Engineer: The target is a bacterial STAS/SEC14 domain-containing protein, or possibly one domain of it: MSSVKPEFIDHNNKKIFYLNFSNMEKDIIPAFMEEAKQILSSNPPTSVLFLANVNKMSFDKVIVKNFVGFFKFTKTYTKRTAVIGLDTIKKMLYEAVLVLSGRGNENIRVFDGPNAEAKAKDWLTI

The starting binder is a nanobody, numbered sequentially along its chain: DVQLQASGGGSVQAGGSLRLSCVASQNIDDFLAMGWYRQVPGSQRERVALINSRSTSYAGSVEGRFTISRDNAKNSIYLQMNNLKPEDSAVYYCRAFSRTAYWGQGTQVTVSS

The two are predicted to dock like this:
Amino acid sequence: MSSVKPEFIDHNNKKIFYLNFSNMEKDIIPAFMEEAKQILSSNPPTSVLFLANVNKMSFDKVIVKNFVGFFKFTKTYTKRTAVIGLDTIKKMLYEAVLVLSGRGNENIRVFDGPNAEAKAKDWLTI
Amino acid sequence: DVQLQASGGGSVQAGGSLRLSCVASQNIDDFLAMGWYRQVPGSQRERVALINSRSTSYAGSVEGRFTISRDNAKNSIYLQMNNLKPEDSAVYYCRAFSRTAYWGQGTQVTVSS
């Protein structure tokens, strides 16, 4: 059974914090983010490998604002972030989220295509 | 396949109390959240209360009067509804949040003046 909660998963003897937003109903997203923040608070700065899956998400103004705050919060903990599930339209919103959250893209990569998840996990665990 | 069984509805005078129960067919810790929604004919279902392992939240119209709780050992959530008003009359639905929504059968609450 696929986990509905944010959780650490194992890959190549390392831990990836998997943020699976895919197909998630909009009104659950804030609760999922709060759960993720609580889990992260026990981790050292700059120590976490993130995988964010946003496949089939709809964005509205409230969700974009939530992601801006979430990206700002997670910046403290991030070693590397991989994002999968962005379509062409969502990539424009994603770039706005990066700017508004104060994140550069130096430690964030987007992966596309049918093998995106596997490529993302391999890159995160170099 | 998740099943949710809601119960505890009924008729009550304004100012009265009712307690709704919802029993899940699986461990409720496996869900991200559970909650209560309500619906009057002709309207969309509206959120009344949500609960997870860490927090609760309420619609403004019920805050201070309703209390959501959970009992993990019984795979159940509850809605204690105090100081009921006629505008609280609705069909109340239990919901569980996974990647999709699971809904219980509704239980009718009727509050008379």

What does the site look like?

Analyst: It combines the target's helical residues from Asp27 to Ser42, strand residue Asn20, and the loops Met1 to Lys5 and Phe21 to Glu25, mixing hydrophobic and charged side chains. All structures and outcomes here are computed, not measured. The starting nanobody has no reliable pose on the target.

Engineer: Is the D30G/F97W mutant expected to keep, gain or lose binding?

Analyst: Likely to keep it. CDR1 loses an acidic side chain and CDR3 gets a larger aromatic ring, but the pose stays uncertain. The parent sequence is unchanged.

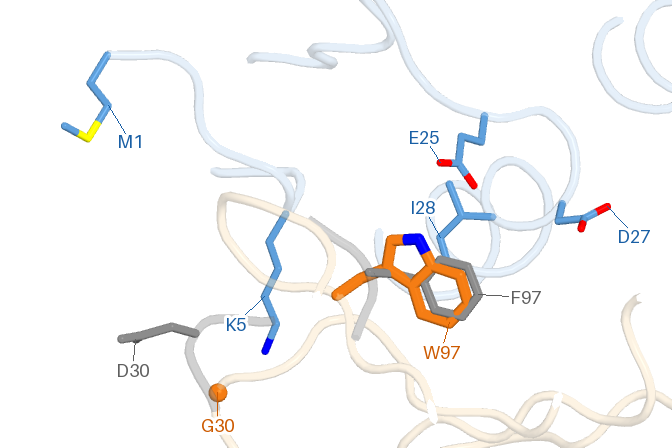
D30G/F97W with target Met1, Lys5, Glu25, Asp27 and Ile28, showing old side chains in gray, new ones in orange and target residues in blue. Only one of the repeated predictions is pictured each time, with dashes for its possible hydrogen bonds; the description keeps to bonds found in a majority of the models.

Engineer: Does F97Y/S98K gain or lose affinity relative to the parent sequence?

Analyst: Neither is predicted. Adding a hydroxyl and a positive charge to CDR3 does not settle the pose, and neither mutation is kept.

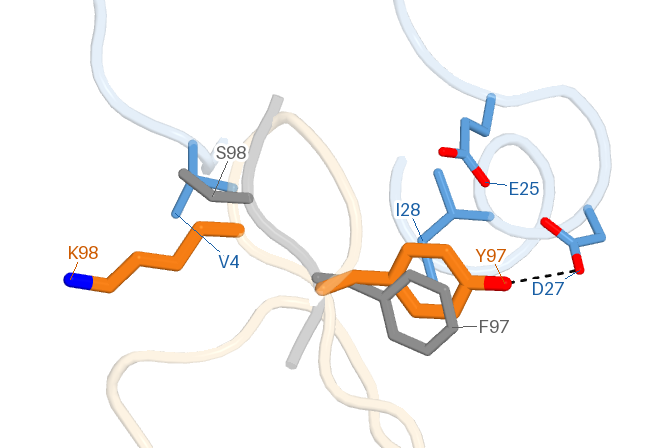
F97Y/S98K with target Val4, Glu25, Asp27 and Ile28.

Engineer: Up, down or flat after T100S?

Analyst: Flat, by prediction. This CDR3 residue keeps its hydroxyl and loses a methyl group, with placement still unresolved. Thr100 stays.

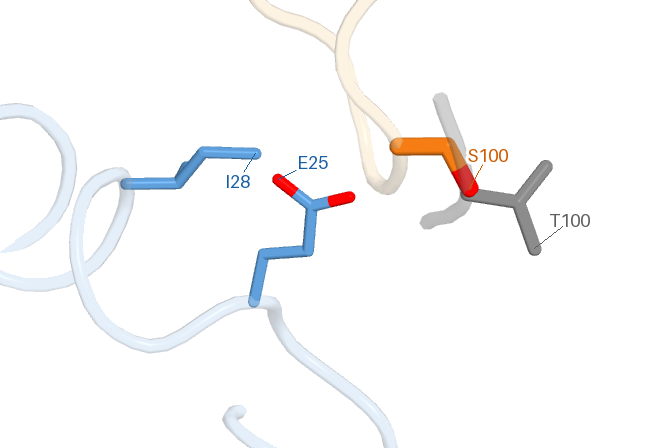
T100S with target Glu25 and Ile28.

Engineer: What is expected of L32I/R99N?

Analyst: It is likely to lose binding, so it is dropped. The branch point of a CDR1 side chain moves and CDR3 loses a long cation, but there are no dependable contacts to say which matters.

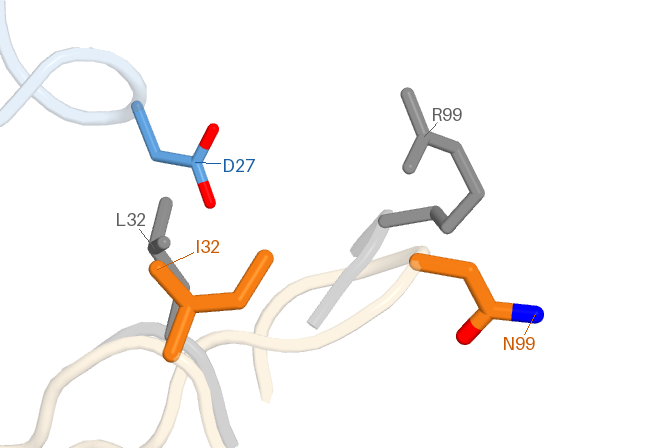
L32I/R99N with target Asp27, the old binder overlaid on the new pose.

Engineer: Does L32M gain or lose affinity?

Analyst: The prediction shows little difference. Methionine is a more flexible hydrophobic residue of similar size, and the pose remains undefined. Leu32 stays.

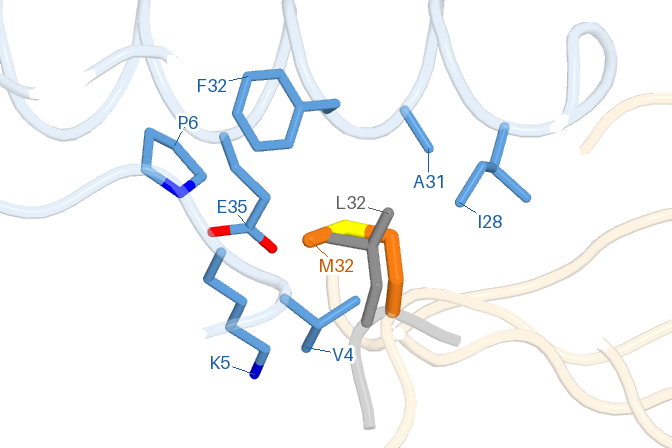
L32M with target Val4, Lys5, Ile28, Ala31 and Phe32.

Engineer: Which way does binding go with F97Y/R99Y?

Analyst: Down, as modelled, and still without a trustworthy pose. Both mutants that replace the binder's Arg99 fare worse, which suggests it is useful, though neither changes it alone. The parent sequence stands.

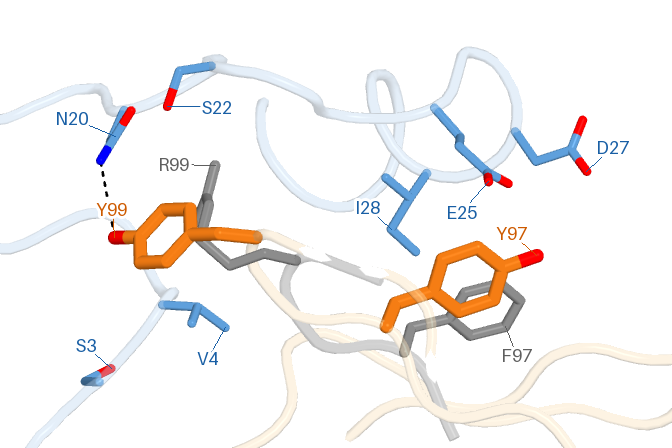
F97Y/R99Y with target Val4, Asn20, Ser22, Glu25 and Ile28.

Engineer: Should L32A/F97T keep, gain or lose binding?

Analyst: It is likely to lose binding and is set aside. Two large hydrophobic side chains shrink, perhaps leaving less surface to bury, but no reliable contacts confirm that.

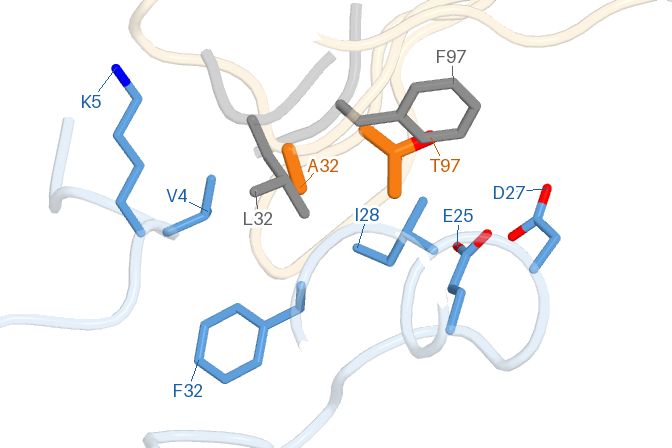
L32A/F97T with target Val4, Lys5, Ile28 and Phe32.

Engineer: How does A101T compare in affinity?

Analyst: It gains predicted affinity, and a definite pose appears. In CDR3, Thr101 hydrogen-bonds to target Glu25 through both backbone and side chain. Its hydroxyl, which alanine lacks, suits a carboxylate and plausibly helps anchor the loop. This mutant becomes the parent sequence.

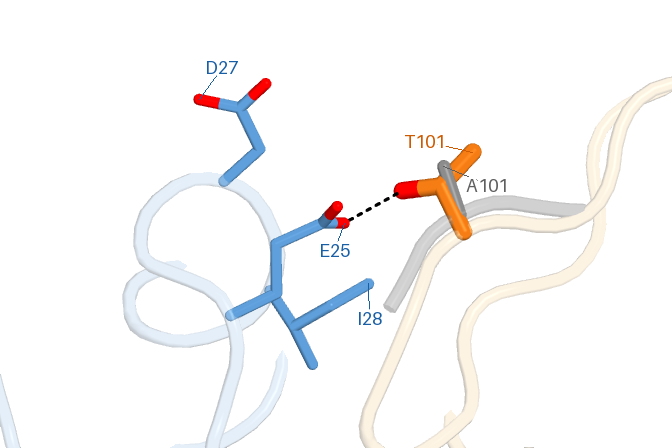
A101T with target Glu25, Asp27 and Ile28, the old binder overlaid on the new pose.

Engineer: Up, down or flat for L32A on that parent?

Analyst: Sharply down in the prediction. The binder's Leu32 rests against target Val4, Lys5 and Phe32, whereas with alanine the pose becomes unreliable. A methyl group is probably too small to fill this largely hydrophobic patch, so leucine stays.

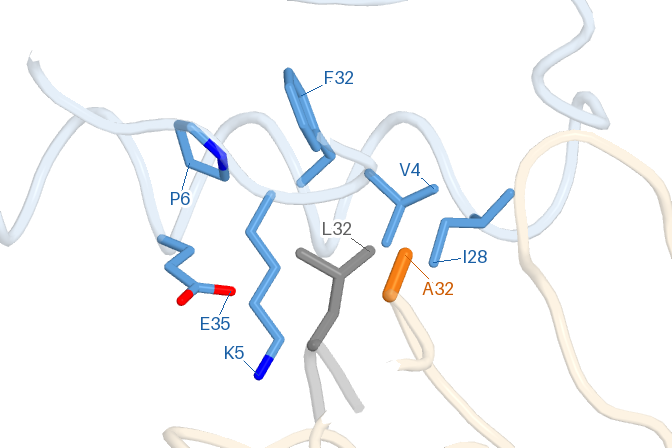
L32A with target Val4, Lys5, Ile28 and Phe32.

Engineer: What is the expectation for L32F/R54P?

Analyst: Likely a large loss of binding, so both are discarded. Besides the packing of its Leu32, the parent has Arg54 in CDR2, which forms a salt bridge with target Glu35 and lies against Gln38 and Ile39. The mutant has no firm pose, and the effects of the bulkier ring and the proline cannot be separated here.

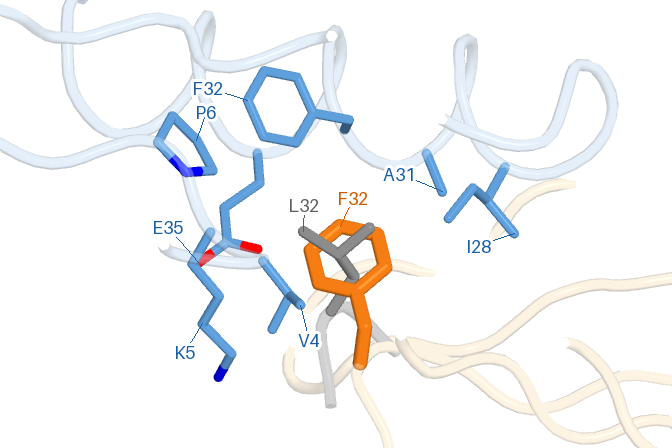
L32F with target Val4, Lys5, Ala31, Phe32 and Glu35.

Engineer: Does F31L gain or lose affinity?

Analyst: It is predicted to lose affinity and is not kept. Phe31 in CDR1 only grazes target Val4 and Lys5, yet leucine leaves the pose uncertain. Such light contacts do not explain the loss.

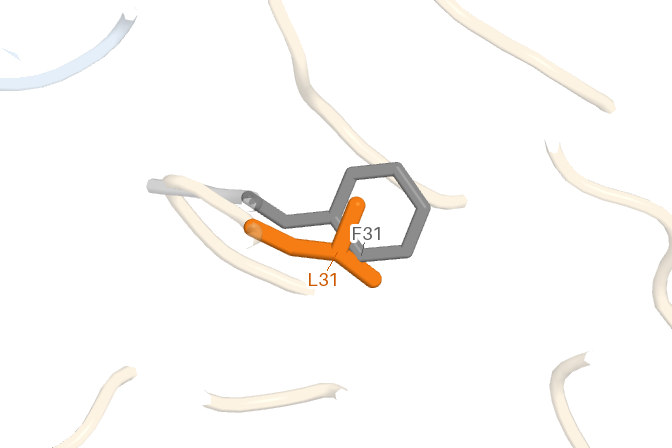
F31L, with no target residue near enough to be drawn.

Engineer: Which direction for R54I?

Analyst: Down, as computed. Isoleucine packs against target Glu34, Glu35 and Gln38 but cannot form arginine's salt bridge, and the pose shifts. The binder's Asn52 loses its hydrogen bonds to Glu35 and Gln38, and its Leu32 trades target Lys5 for Ile28. Binder Tyr37 and Leu50 now reach target Asp27, apparently without compensating. A purely hydrophobic side chain seems ill suited to this polar stretch of helix, and Arg54 stays.

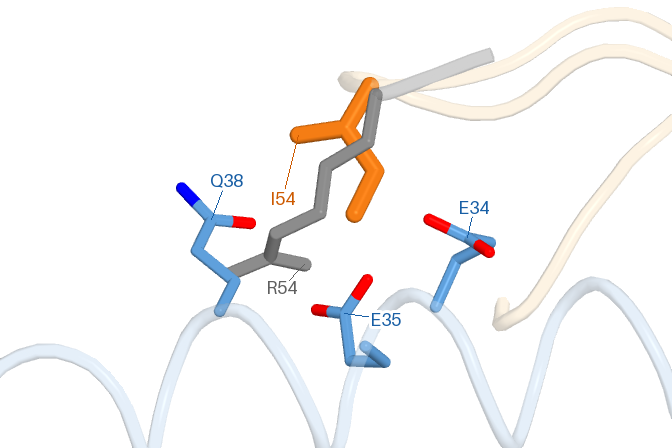
R54I with target Glu34, Glu35 and Gln38, the old binder overlaid on the new pose.

Engineer: Is R54P alone expected to keep, gain or lose binding?

Analyst: Likely to lose a great deal, and it is dropped. Arginine's contacts with target Glu35, Gln38 and Ile39 give way to an unresolved pose. Proline removes the charge as isoleucine does, but also restricts the backbone and lacks an amide hydrogen, which may explain the larger loss. It is enough to cause a large predicted drop without L32F.

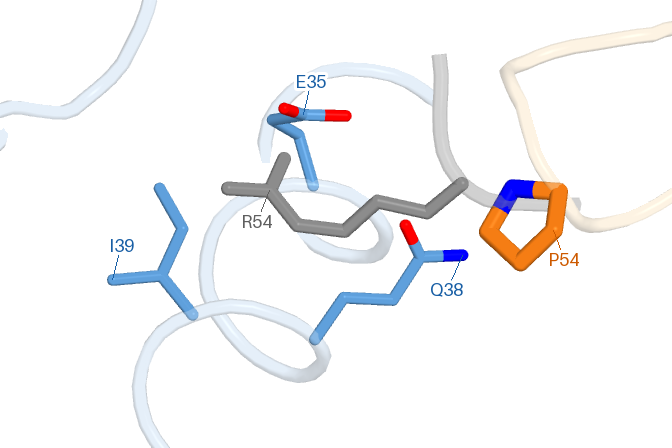
R54P with target Glu35, Gln38 and Ile39.

Engineer: Does F31L/S98A gain or lose affinity against the parent sequence?

Analyst: It loses predicted affinity, and neither mutation is kept. The binder's Phe31 brushes target Val4 and Lys5, and its Ser98 brushes Val4 and Ile28. The mutant has no dependable pose, as with F31L alone, so S98A offers no rescue here.

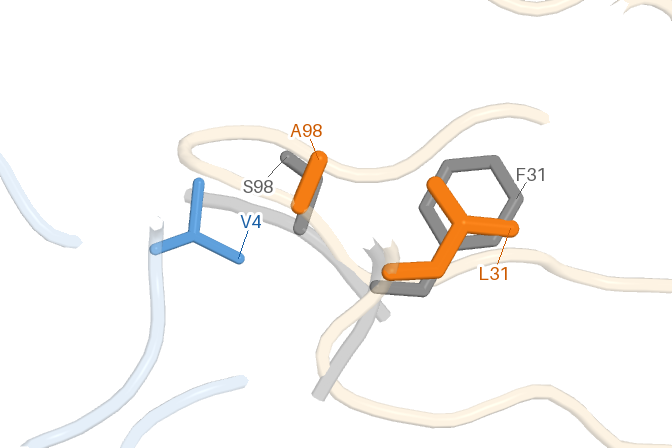
F31L/S98A with target Val4.

Engineer: Up, down or flat after L32V/N52Q?

Analyst: Strongly up in the prediction, making this the new parent sequence. The binder's Val32 retains leucine's packing on target Val4 and Phe32 and exchanges Lys5 for Ala31. In CDR2, Asn52 hydrogen-bonds to target Glu35 and Gln38, whereas the longer Gln52 bonds to the backbone of Ala31.

The binder's Ser53 now bonds to Glu35 through side chain and backbone, and Arg54 gains a backbone hydrogen bond to Gln38. Arg54 gives up its salt bridge and its contact with Ile39, and Thr101 loses its backbone bond to target Glu25, so none of these is indispensable. CDR2 may sit better against the helix, but neither mutation can be credited alone.

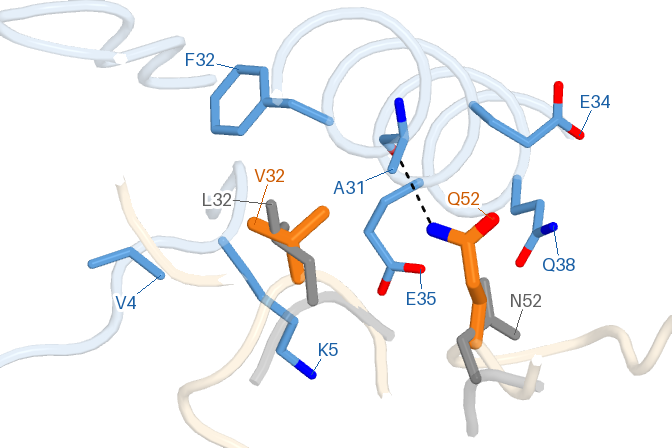
L32V/N52Q with target Val4, Ala31, Phe32, Glu35 and Gln38.

Engineer: And what is expected of F31L/S98A on this parent?

Analyst: Likely to gain binding, and both mutations are carried forward. The binder's Leu31 and Ala98 keep their predecessors' light contacts, and each also grazes target Met1. Binder Gln26 now packs on Met1 and Val32 on target Ile28, while binder Arg95 loses a salt bridge with target Asp27. Smaller side chains may let the loops settle against these hydrophobic residues. The same pair lowers predicted binding before L32V/N52Q, so its effect depends on that background.

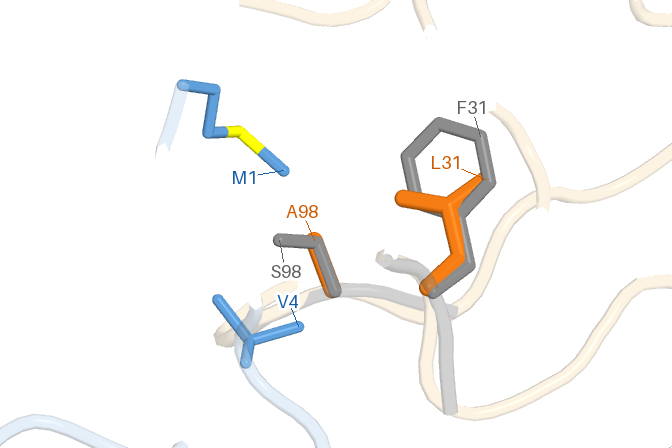
F31L/S98A with target Met1 and Val4.

Engineer: Which design is best overall?

Analyst: The one carrying F31L/L32V/N52Q/S98A/A101T, with a confidently modelled interface and far better predicted binding than the start: DVQLQASGGGSVQAGGSLRLSCVASQNIDDLVAMGWYRQVPGSQRERVALIQSRSTSYAGSVEGRFTISRDNAKNSIYLQMNNLKPEDSAVYYCRAFARTTYWGQGTQVTVSS

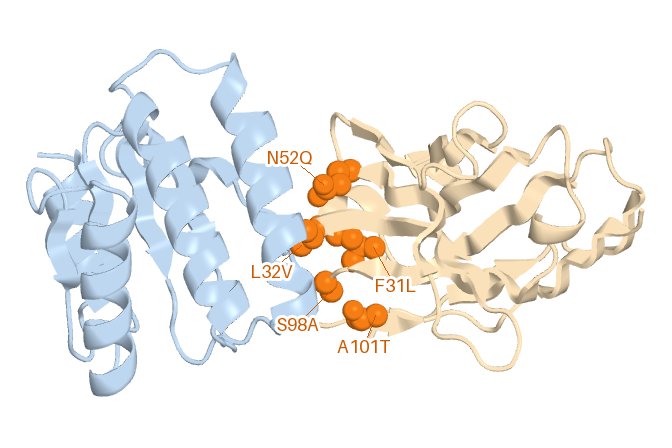
The final complex, with the target pale blue, the binder pale orange and side chains that differ from the start as orange spheres.

Engineer: What does this target want from a binder?

Analyst: The predictions favor a hydrophobic center with polar contacts around it. The binder's Val32 covers target Val4, Ile28, Ala31 and Phe32, with Phe97 also against Ile28 and Ala31. At the target's N-terminus, binder Val2 and Gln26 pack on Met1, Asp29 forms a salt bridge with Lys5, and Asp30 pairs its backbone with that of Val4.

Along the helix, they favor hydrogen-bonding side chains in CDR2: Gln52 to the backbone of target Ala31, Ser53 to Glu35 and nearby Lys5, and Arg54 and Ser55 to Gln38. In CDR3, the long Arg99 lies on target Val4, Asn20 and Met24 and bonds to the backbones of Asn20, Ser22 and Glu25, while Thr100 also bonds to Glu25. Threonine at binder position 101 helps establish a pose, though it is not among the final main contacts.

The predictions disfavor alanine at binder position 32, isoleucine and especially proline at 54 and, less certainly, replacing Arg99. They favor Leu31 with Ala98 only once Val32 and Gln52 are in place.